Side-chain choices for a nanobody against a WLM domain protein

The target is a WLM domain-containing protein from an FCB group bacterium, and the sequence used may be just one domain of it. The site combines helical surface with neighboring loops, and the binder is a nanobody (VHH). All structures and effects described here are expected from computation, not measured, and may not reflect real binding.

Target: MNIRYEGRELQVVFEGRTNRSRPRSVRNEPLQTRLRQALGRVAPNVEAYEVVVSAWLPGDHPPGHQGGYCQYSNRTLHLEDVDDPKDAIVWNRLIETALHEMAHLIHGPSNDPHGHTWIHICARLLAIAHQNQVYNYQLAQQHDMAGSDAYRSHLMEQVETLVSDTSLPTITNQMI

Starting nanobody: EVQLVESGGGLVQAGGSLRLSCVASGITISDYSLAWYRQPPGNERDWVATIYDSSTYYADSVKGRFTVSRDNAKNTLYLQMNSLEPEDTATYYCWDNYDFIWGQGTLVTVSS

The two are predicted to dock like this:
């Protein structure tokens, strides 16, 4: 459930729906640190965001869902902890989720949160991440994420276009 | 300090084969996802293959022709390249995603 107030949007998830963060969530500090380092290769101003990786209790997210949400009020990315972040598939999904939520924070609250504007922002983040070996879009296309939403095919087409278009001068976070 | 050293590149005729090696130090390669990338002349680096645990993954352009493997006792990553084509001409790099470390690269030239 998305809560919207004066152009701000919070995602809430309960057991199939988004919930707000819990004050006693167990955090994975080493993974948070590594993830911030990786995101810093994509967005040089990553220090303006908070990145939280924590174990989620039952009902904190829909079964089989993406494992992330954002808080606009404090520019925070919330990511569900993962068992094996050294696995390239697991890492790729974690990065895609992180950049998905960062794209929401950049885009701001919207009546169409996965529309054209968000897709453009997210695709640029993923393309930059790919070019810096933080993310692998080819691996992502070969291995569908469980519960993929309809917008994801459009997102991946935009990523492929951006990565393949040699006429663009650069793909950097300055263009976002 | 983590280091990756590639070797085995060279000049080969189209249809030929080469095996590249990447010797790692400062990490135990069995604990990590390791990858091969290649950079064709004047182009960006392209993903080739990834290995983690018992799983291997390949770019569509090399699937069925290239095989990534490792020898944990030698702490060495391999890329067996068969049925080479002129489009495979590139500098090949070993990549450690955990530490964000590249090797120095090894040049493969495939002549027609």
């Amino acid at each position: 459930m998305n809560i919207r107030y004066e152009g701000r949007e919070l995602q809430v998830v309960f057991e199939g729906r988004t919930n707000r963060s819990r004050p006693r969530s167990v955090r994975n500090e080493p993974l948070q640190t590594r993830l911030r380092q990786a995101l810093g290769r994509v967005a040089p101003n990553v220090e303006a965001y908070e990145v939280v990786v924590s174990a989620w209790l039952p009902g904190d997210h829909p079964p089989g869902h993406q494992g992330g949400y954002c808080q606009y009020s404090n520019r925070t990315l919330h990511l569900e902890d993962v068992d094996d972040p050294k696995d390239a598939i697991v890492w790729n999904r974690l990065i895609e989720t992180a950049l998905h939520e960062m794209a929401h924070l950049i885009h701001g609250p919207s009546n169409d949160p996965h529309g054209h504007t968000w897709i453009h922002i997210c695709a640029r983040l993923l393309a930059i991440a790919h070019q810096n070996q933080v993310y692998n879009y080819q691996l992502a296309q070969q291995h569908d994420m469980a519960g993929s939403d309809a917008y994801r095919s459009h997102l991946m087409e935009q990523v492929e276009t951006l990565v393949s278009d040699t006429s663009l001068p650069t793909i950097t976070n300055q263009m976002i | 300090e983590v280091q990756l050293v590639e070797s085995g590149g060279g000049l080969v005729q189209a249809g030929g084969s080469l095996r590249l090696s990447c010797v790692a130090s400062g990490i135990t390669i069995s604990d990590y996802s390791l990858a091969w990338y290649r950079q064709p002349p004047g182009n960006e680096r392209d993903w080739v293959a990834t290995i983690y645990d018992s799983s291997t993954y390949y770019a569509d352009s090399v699937k069925g022709r290239f095989t990534v493997s490792r020898d944990n006792a030698k702490n060495t990553l391999y890329l067996q390249m068969n049925s080479l084509e002129p489009e495979d001409t590139a500098t090949y790099y070993c990549w450690d995603n955990y530490d964000f470390i590249w090797g120095q690269g090894t040049l493969v030239t495939v002549s027609s």

Numbering runs sequentially along each chain, not by an antibody scheme. In the starting model, the binder's CDR2 meets the target's D84 to I89 stretch and the region from L139 to H143, while CDR3 reaches the helix bearing R34, Q37, A38 and R41. Framework residues lie against target Q133, N136, Q138, L139 and Q142. Every substitution is in the binder, and each candidate is compared with the baseline, meaning the best design so far.

In the S33Q variant, the interaction with the target is predicted to be strengthened. Serine at this CDR1 position only grazes target K86 and A88. Glutamine hydrogen-bonds to the K86 backbone and rests against A88, probably because its longer arm can span the gap. Binder D31 also gains a backbone hydrogen bond with K86, and binder Y57 reaches A88. This becomes the baseline.

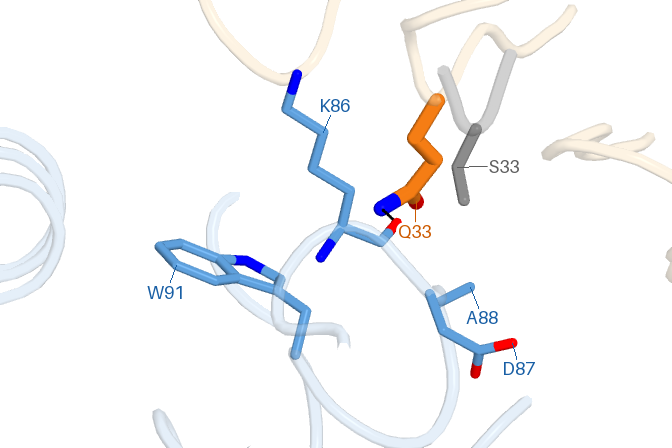
S33Q near target K86, D87, A88 and W91, with the old side chain gray, the new one orange and target residues blue. Here and below, any dashes link polar atoms that lie close in one sampled model; the text goes by what most predictions agree on, which may be fewer bonds.

So, F100Y versus the baseline: the variant is predicted to bind more weakly. The CDR3 phenylalanine lies across target R34, Q37, A38 and R41, whereas tyrosine keeps only R41. The added hydroxyl may shift the ring off the helix, and a new hydrogen bond from binder Y57 to target D87 does not compensate. F100 stays.

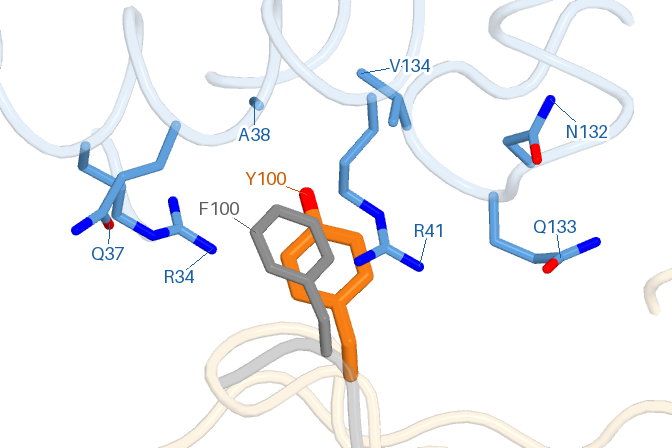
F100Y with target R34, Q37, A38, R41 and N132 to V134.

The interaction made by the Y98H variant loses strength against the baseline in the model. Both CDR3 rings contact target R34. Histidine even adds a backbone hydrogen bond to it, and binder Y57 again bonds to target D87, so the contacts do not explain the loss. Perhaps the smaller, more polar ring buries less surface. The substitution is dropped.

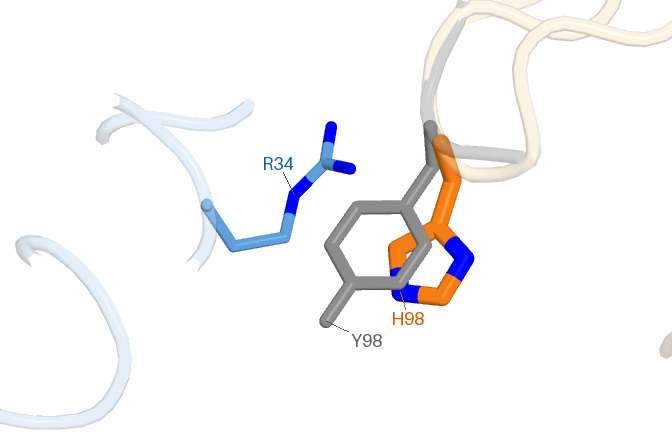
Y98H beside target R34.

N97R is expected to make the binder far less sticky toward the target. The CDR3 asparagine has a backbone hydrogen bond with target R34, while the arginine variant cannot be placed reliably on the target at all. A long, positive side chain near R34 may be repelled or crowded. N97 is kept.

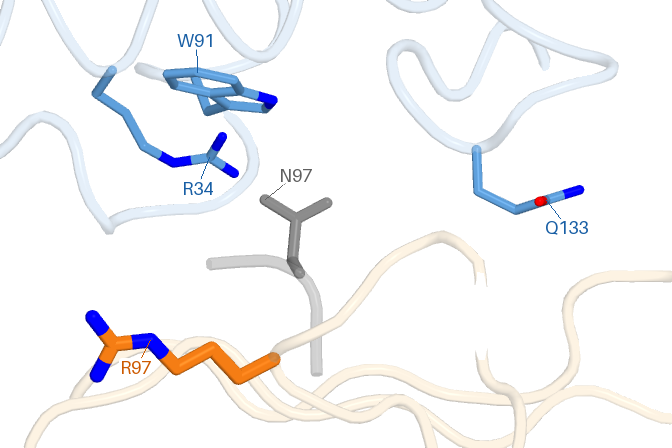
N97R laid onto the earlier design's pose, with target R34, W91 and Q133.

Computationally, the binder carrying Q33A compares very unfavorably with the baseline. Alanine gives up the hydrogen bond to the target's K86 backbone and the contact with A88, and only brushes K86. The binder's D31 bond to K86 and Y57 contact with A88 disappear too. Like the original serine, alanine seems too short for this spot, so Q33 remains.

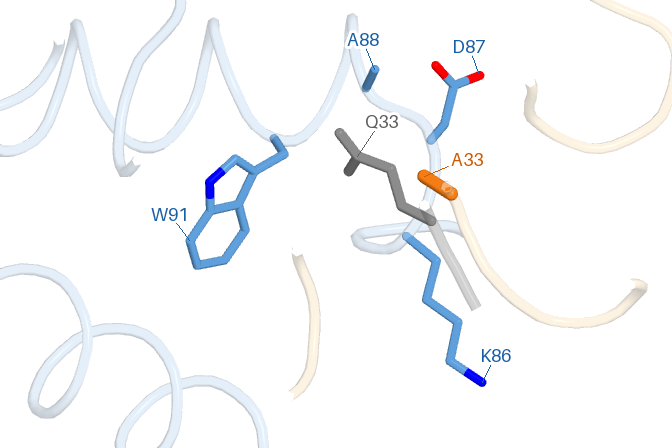
Q33A with target K86, D87, A88 and W91.

With Y57S, the binder is predicted to hold the target far less avidly. This CDR2 tyrosine covers target A88, I89, L139 and H143, linking two separate segments of the site. With serine, the model finds no dependable binding arrangement, plausibly because a largely hydrophobic patch is left uncovered. Y57 stays.

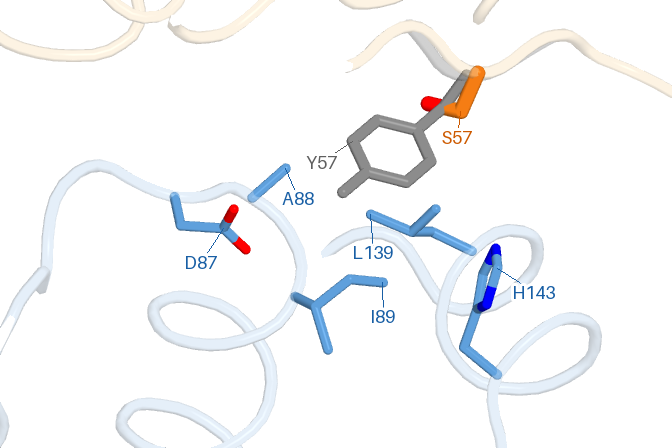
Y57S laid onto the earlier design's pose, with target D87, A88, I89, L139 and H143.

In the W95S variant, the modelled interaction is greatly weakened. The CDR3 tryptophan leans on target Q133, while serine makes no lasting contact. The rest of the loop changes partners: Y98 meets target W91, D99 forms a salt bridge with R34, F100 meets V134, and N97 loses its bond to R34. That suggests the tryptophan also positions CDR3, and it is retained.

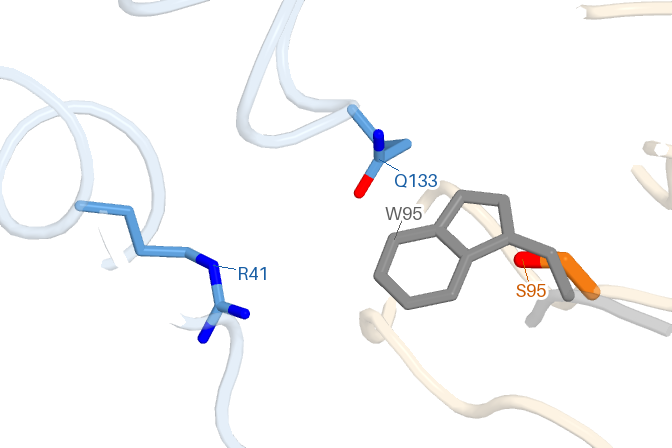
W95S with target R41 and Q133.

T50Q versus the baseline: the variant is predicted to bind much more weakly. The CDR2 threonine only skims target A88, yet glutamine leaves the complex without a trustworthy model. Lost contacts hardly explain that, though there may be no room for a longer side chain. T50 is kept.

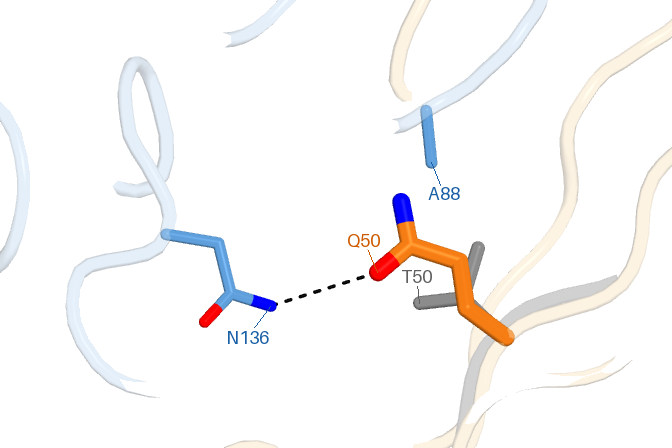
T50Q with target A88 and N136.

The computed interaction of the F100K variant loses a great deal of strength. Phenylalanine offers a flat, nonpolar face to target R34, Q37, A38 and R41, and with lysine no convincing complex emerges. The likely trouble is losing the ring while bringing a positive charge close to those arginines. The baseline stands.

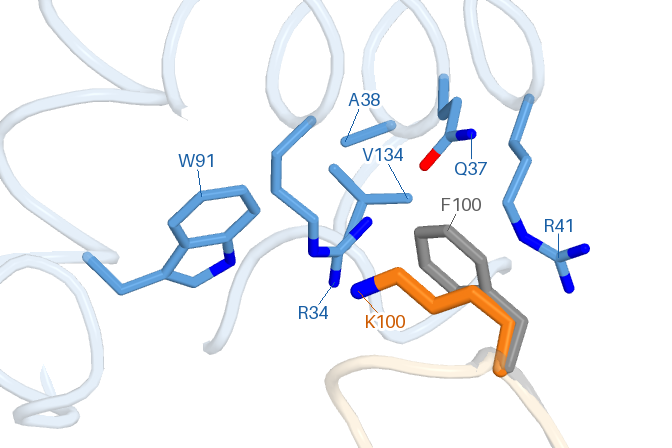
F100K laid onto the earlier design's pose, with target R34, Q37, A38, R41, W91 and V134.

Y52R leaves the binder far less sticky in the prediction. The CDR2 tyrosine hydrogen-bonds to target D84 and sits against D84, K86 and D87. Arginine might seem a natural partner for the aspartates, but the variant's placement becomes uncertain. Ring shape may matter more than charge here, and K86 could repel an arginine. Y52 remains.

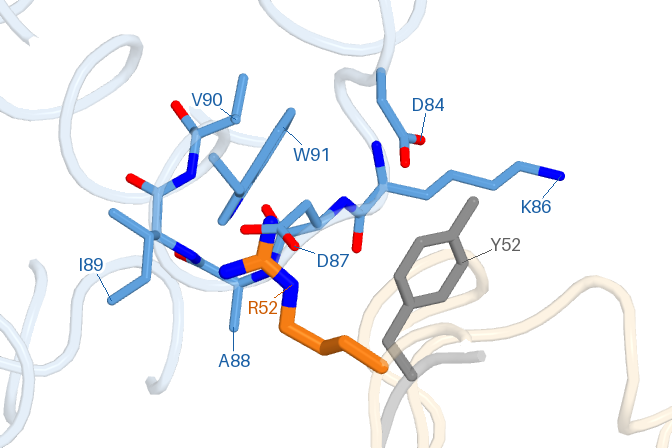
Y52R laid onto the earlier design's pose, with target D84 and K86 to W91.

Computationally, the binder carrying D31A fares much worse than the baseline. The CDR1 aspartate has a backbone hydrogen bond with target K86, and the alanine variant settles into no reliable position. Alanine could in principle keep a backbone bond, so the aspartate may contribute by shaping the loop or by its negative charge near the lysine. D31 stays.

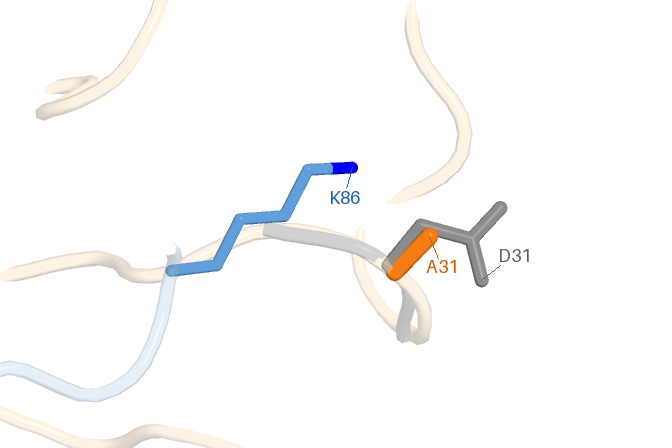
D31A laid onto the earlier design's pose, beside target K86.

With Y98W, the binder is expected to bind more avidly. Tyrosine contacts only target R34. Tryptophan keeps that contact, adds a backbone hydrogen bond to R34 and extends to P85, K86 and W91. The backbone bonds from binder D31 to K86 and from N97 to R34 are lost, but the wider coverage apparently outweighs them. Since histidine also bonds to R34, ring size is the likelier cause. The baseline is now S33Q/Y98W.

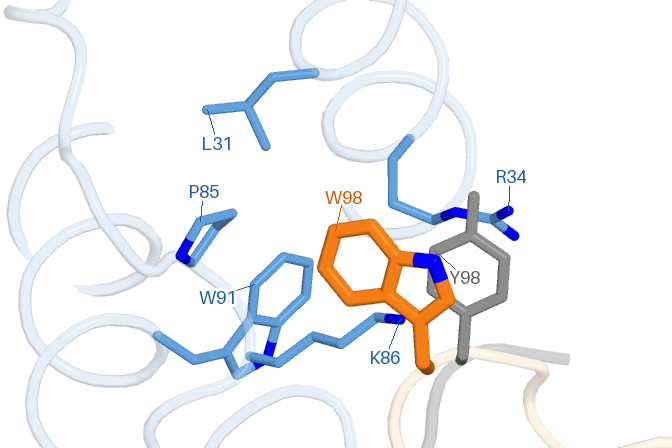
Y98W with target L31, R34, P85, K86 and W91.

In the F100Y variant of this new baseline, the predicted interaction is about the same. Phenylalanine here contacts target Q37, A38 and R41. Tyrosine again keeps only R41, but now hydrogen-bonds to the N132 backbone, while binder D99 forms a salt bridge with R34. These gains may offset the lost packing, which shows how a substitution's effect can depend on its neighbors. With no clear advantage, F100 stays.

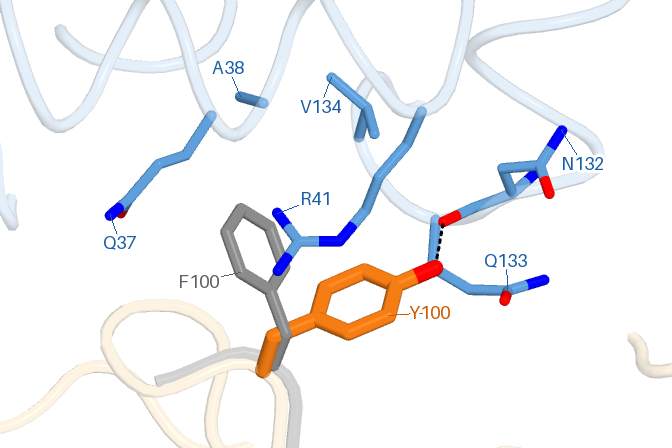
F100Y in the W98 background, with target Q37, A38, R41 and N132 to V134.

So, Y32E versus the baseline: the variant is predicted to bind more tightly. The CDR1 tyrosine makes only glancing contact with target K86, whereas glutamate forms a salt bridge with it. A ring doing little at the interface gives way to a complementary charge, which probably accounts for the gain. The baseline becomes Y32E/S33Q/Y98W.

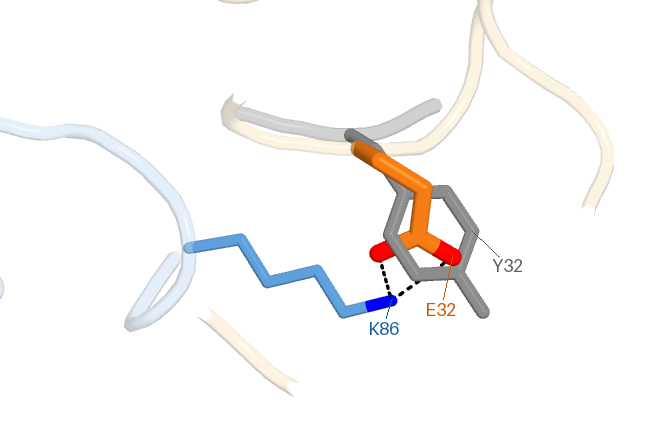
Y32E beside target K86.

The interaction made by the Y57E variant loses much of its modelled strength. Of the tyrosine's partners, glutamate keeps target L139 and makes a hydrogen bond to H143, but lets go of A88 and I89. That polar bond seems a poor trade for covering a greasy patch, and it is not carried forward.

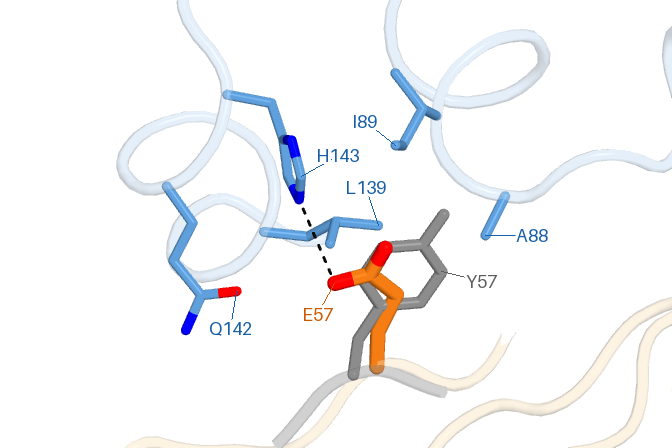
Y57E with target A88, I89, L139, Q142 and H143.

Y57I is expected to render the binder much less sticky. Isoleucine still contacts target I89 and L139 but misses A88 and H143. Hydrophobicity alone therefore looks insufficient: together with serine and glutamate, this points to a need for the breadth of the aromatic ring. Y57 is kept.

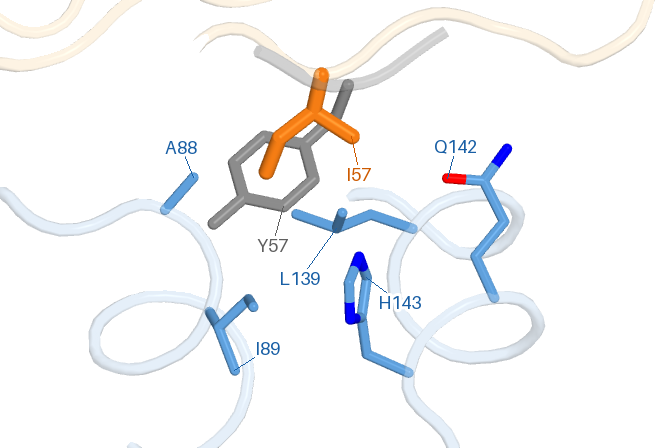
Y57I with target A88, I89, L139, Q142 and H143.

Computationally, the binder carrying Y52F compares unfavorably with the baseline. Phenylalanine still lies against target K86 and D87, but both the hydrogen bond and the packing with D84 are gone. Only the hydroxyl differs, so it appears to be what secures D84. Tyrosine stays.

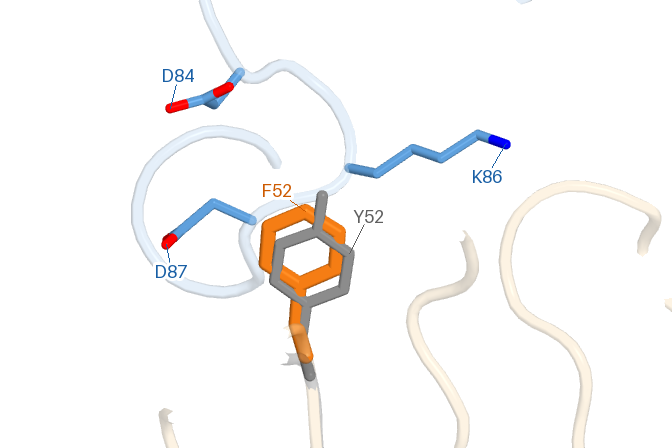
Y52F with target D84, K86 and D87.

With N97L, the binder is predicted to bind much as before. Asparagine in this baseline is only lightly in touch with target W91 and Q133, while leucine settles against W91. Binder W95 gains a hydrogen bond to the Q133 backbone, and F100 picks up Q37 and V134, yet these contacts bring no evident benefit. The position seems to accept leucine where it did not accept arginine, and N97 is retained.

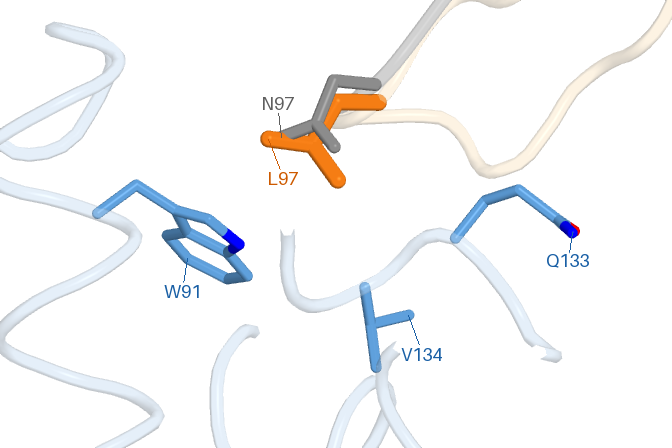
N97L with target W91, Q133 and V134.

The best design overall is Y32E/S33Q/Y98W. It is predicted to bind far better than the starting nanobody, and its interface is modelled with confidence.

Final nanobody: EVQLVESGGGLVQAGGSLRLSCVASGITISDEQLAWYRQPPGNERDWVATIYDSSTYYADSVKGRFTVSRDNAKNTLYLQMNSLEPEDTATYYCWDNWDFIWGQGTLVTVSS

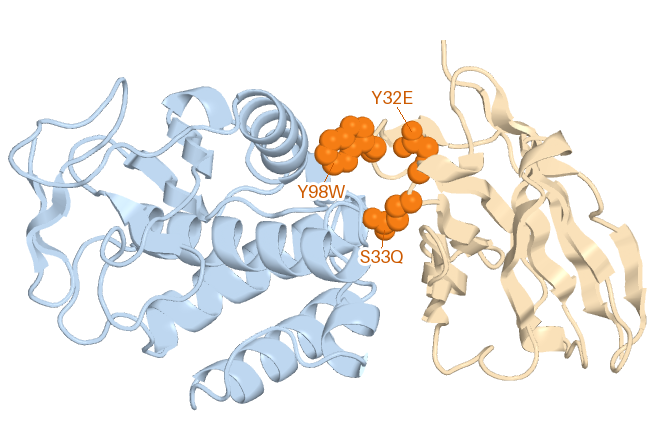
The whole final complex, with the target pale blue, the binder pale orange and the side chains that differ from the start as orange spheres.

The predictions favor a binder that engages the target's K86 loop from several sides: a negative charge at binder position 32 for the lysine, a glutamine at 33 to reach its backbone, and a tyrosine at 52 whose hydroxyl finds D84. They also favor keeping D31, even though its bond is absent from the final model.

Elsewhere, the predictions favor broad aromatic side chains. Binder Y57 spans target A88, I89, L139 and H143, W98 joins R34 to P85, K86 and W91, and W95 rests on Q133. F100 covers A38 and R41, with tyrosine at best its equal. Binder Y37, W47, Y58, D60 and W102 complete the interface from target Q133 to Q142, but were not varied.

The changes to avoid, by these predictions, are smaller or nonaromatic replacements for the rings at 52, 57, 95, 98 and 100, a short side chain at 33, a longer one such as glutamine at 50, and positive charges at 52, 97 or 100, near the target's own lysine and arginines.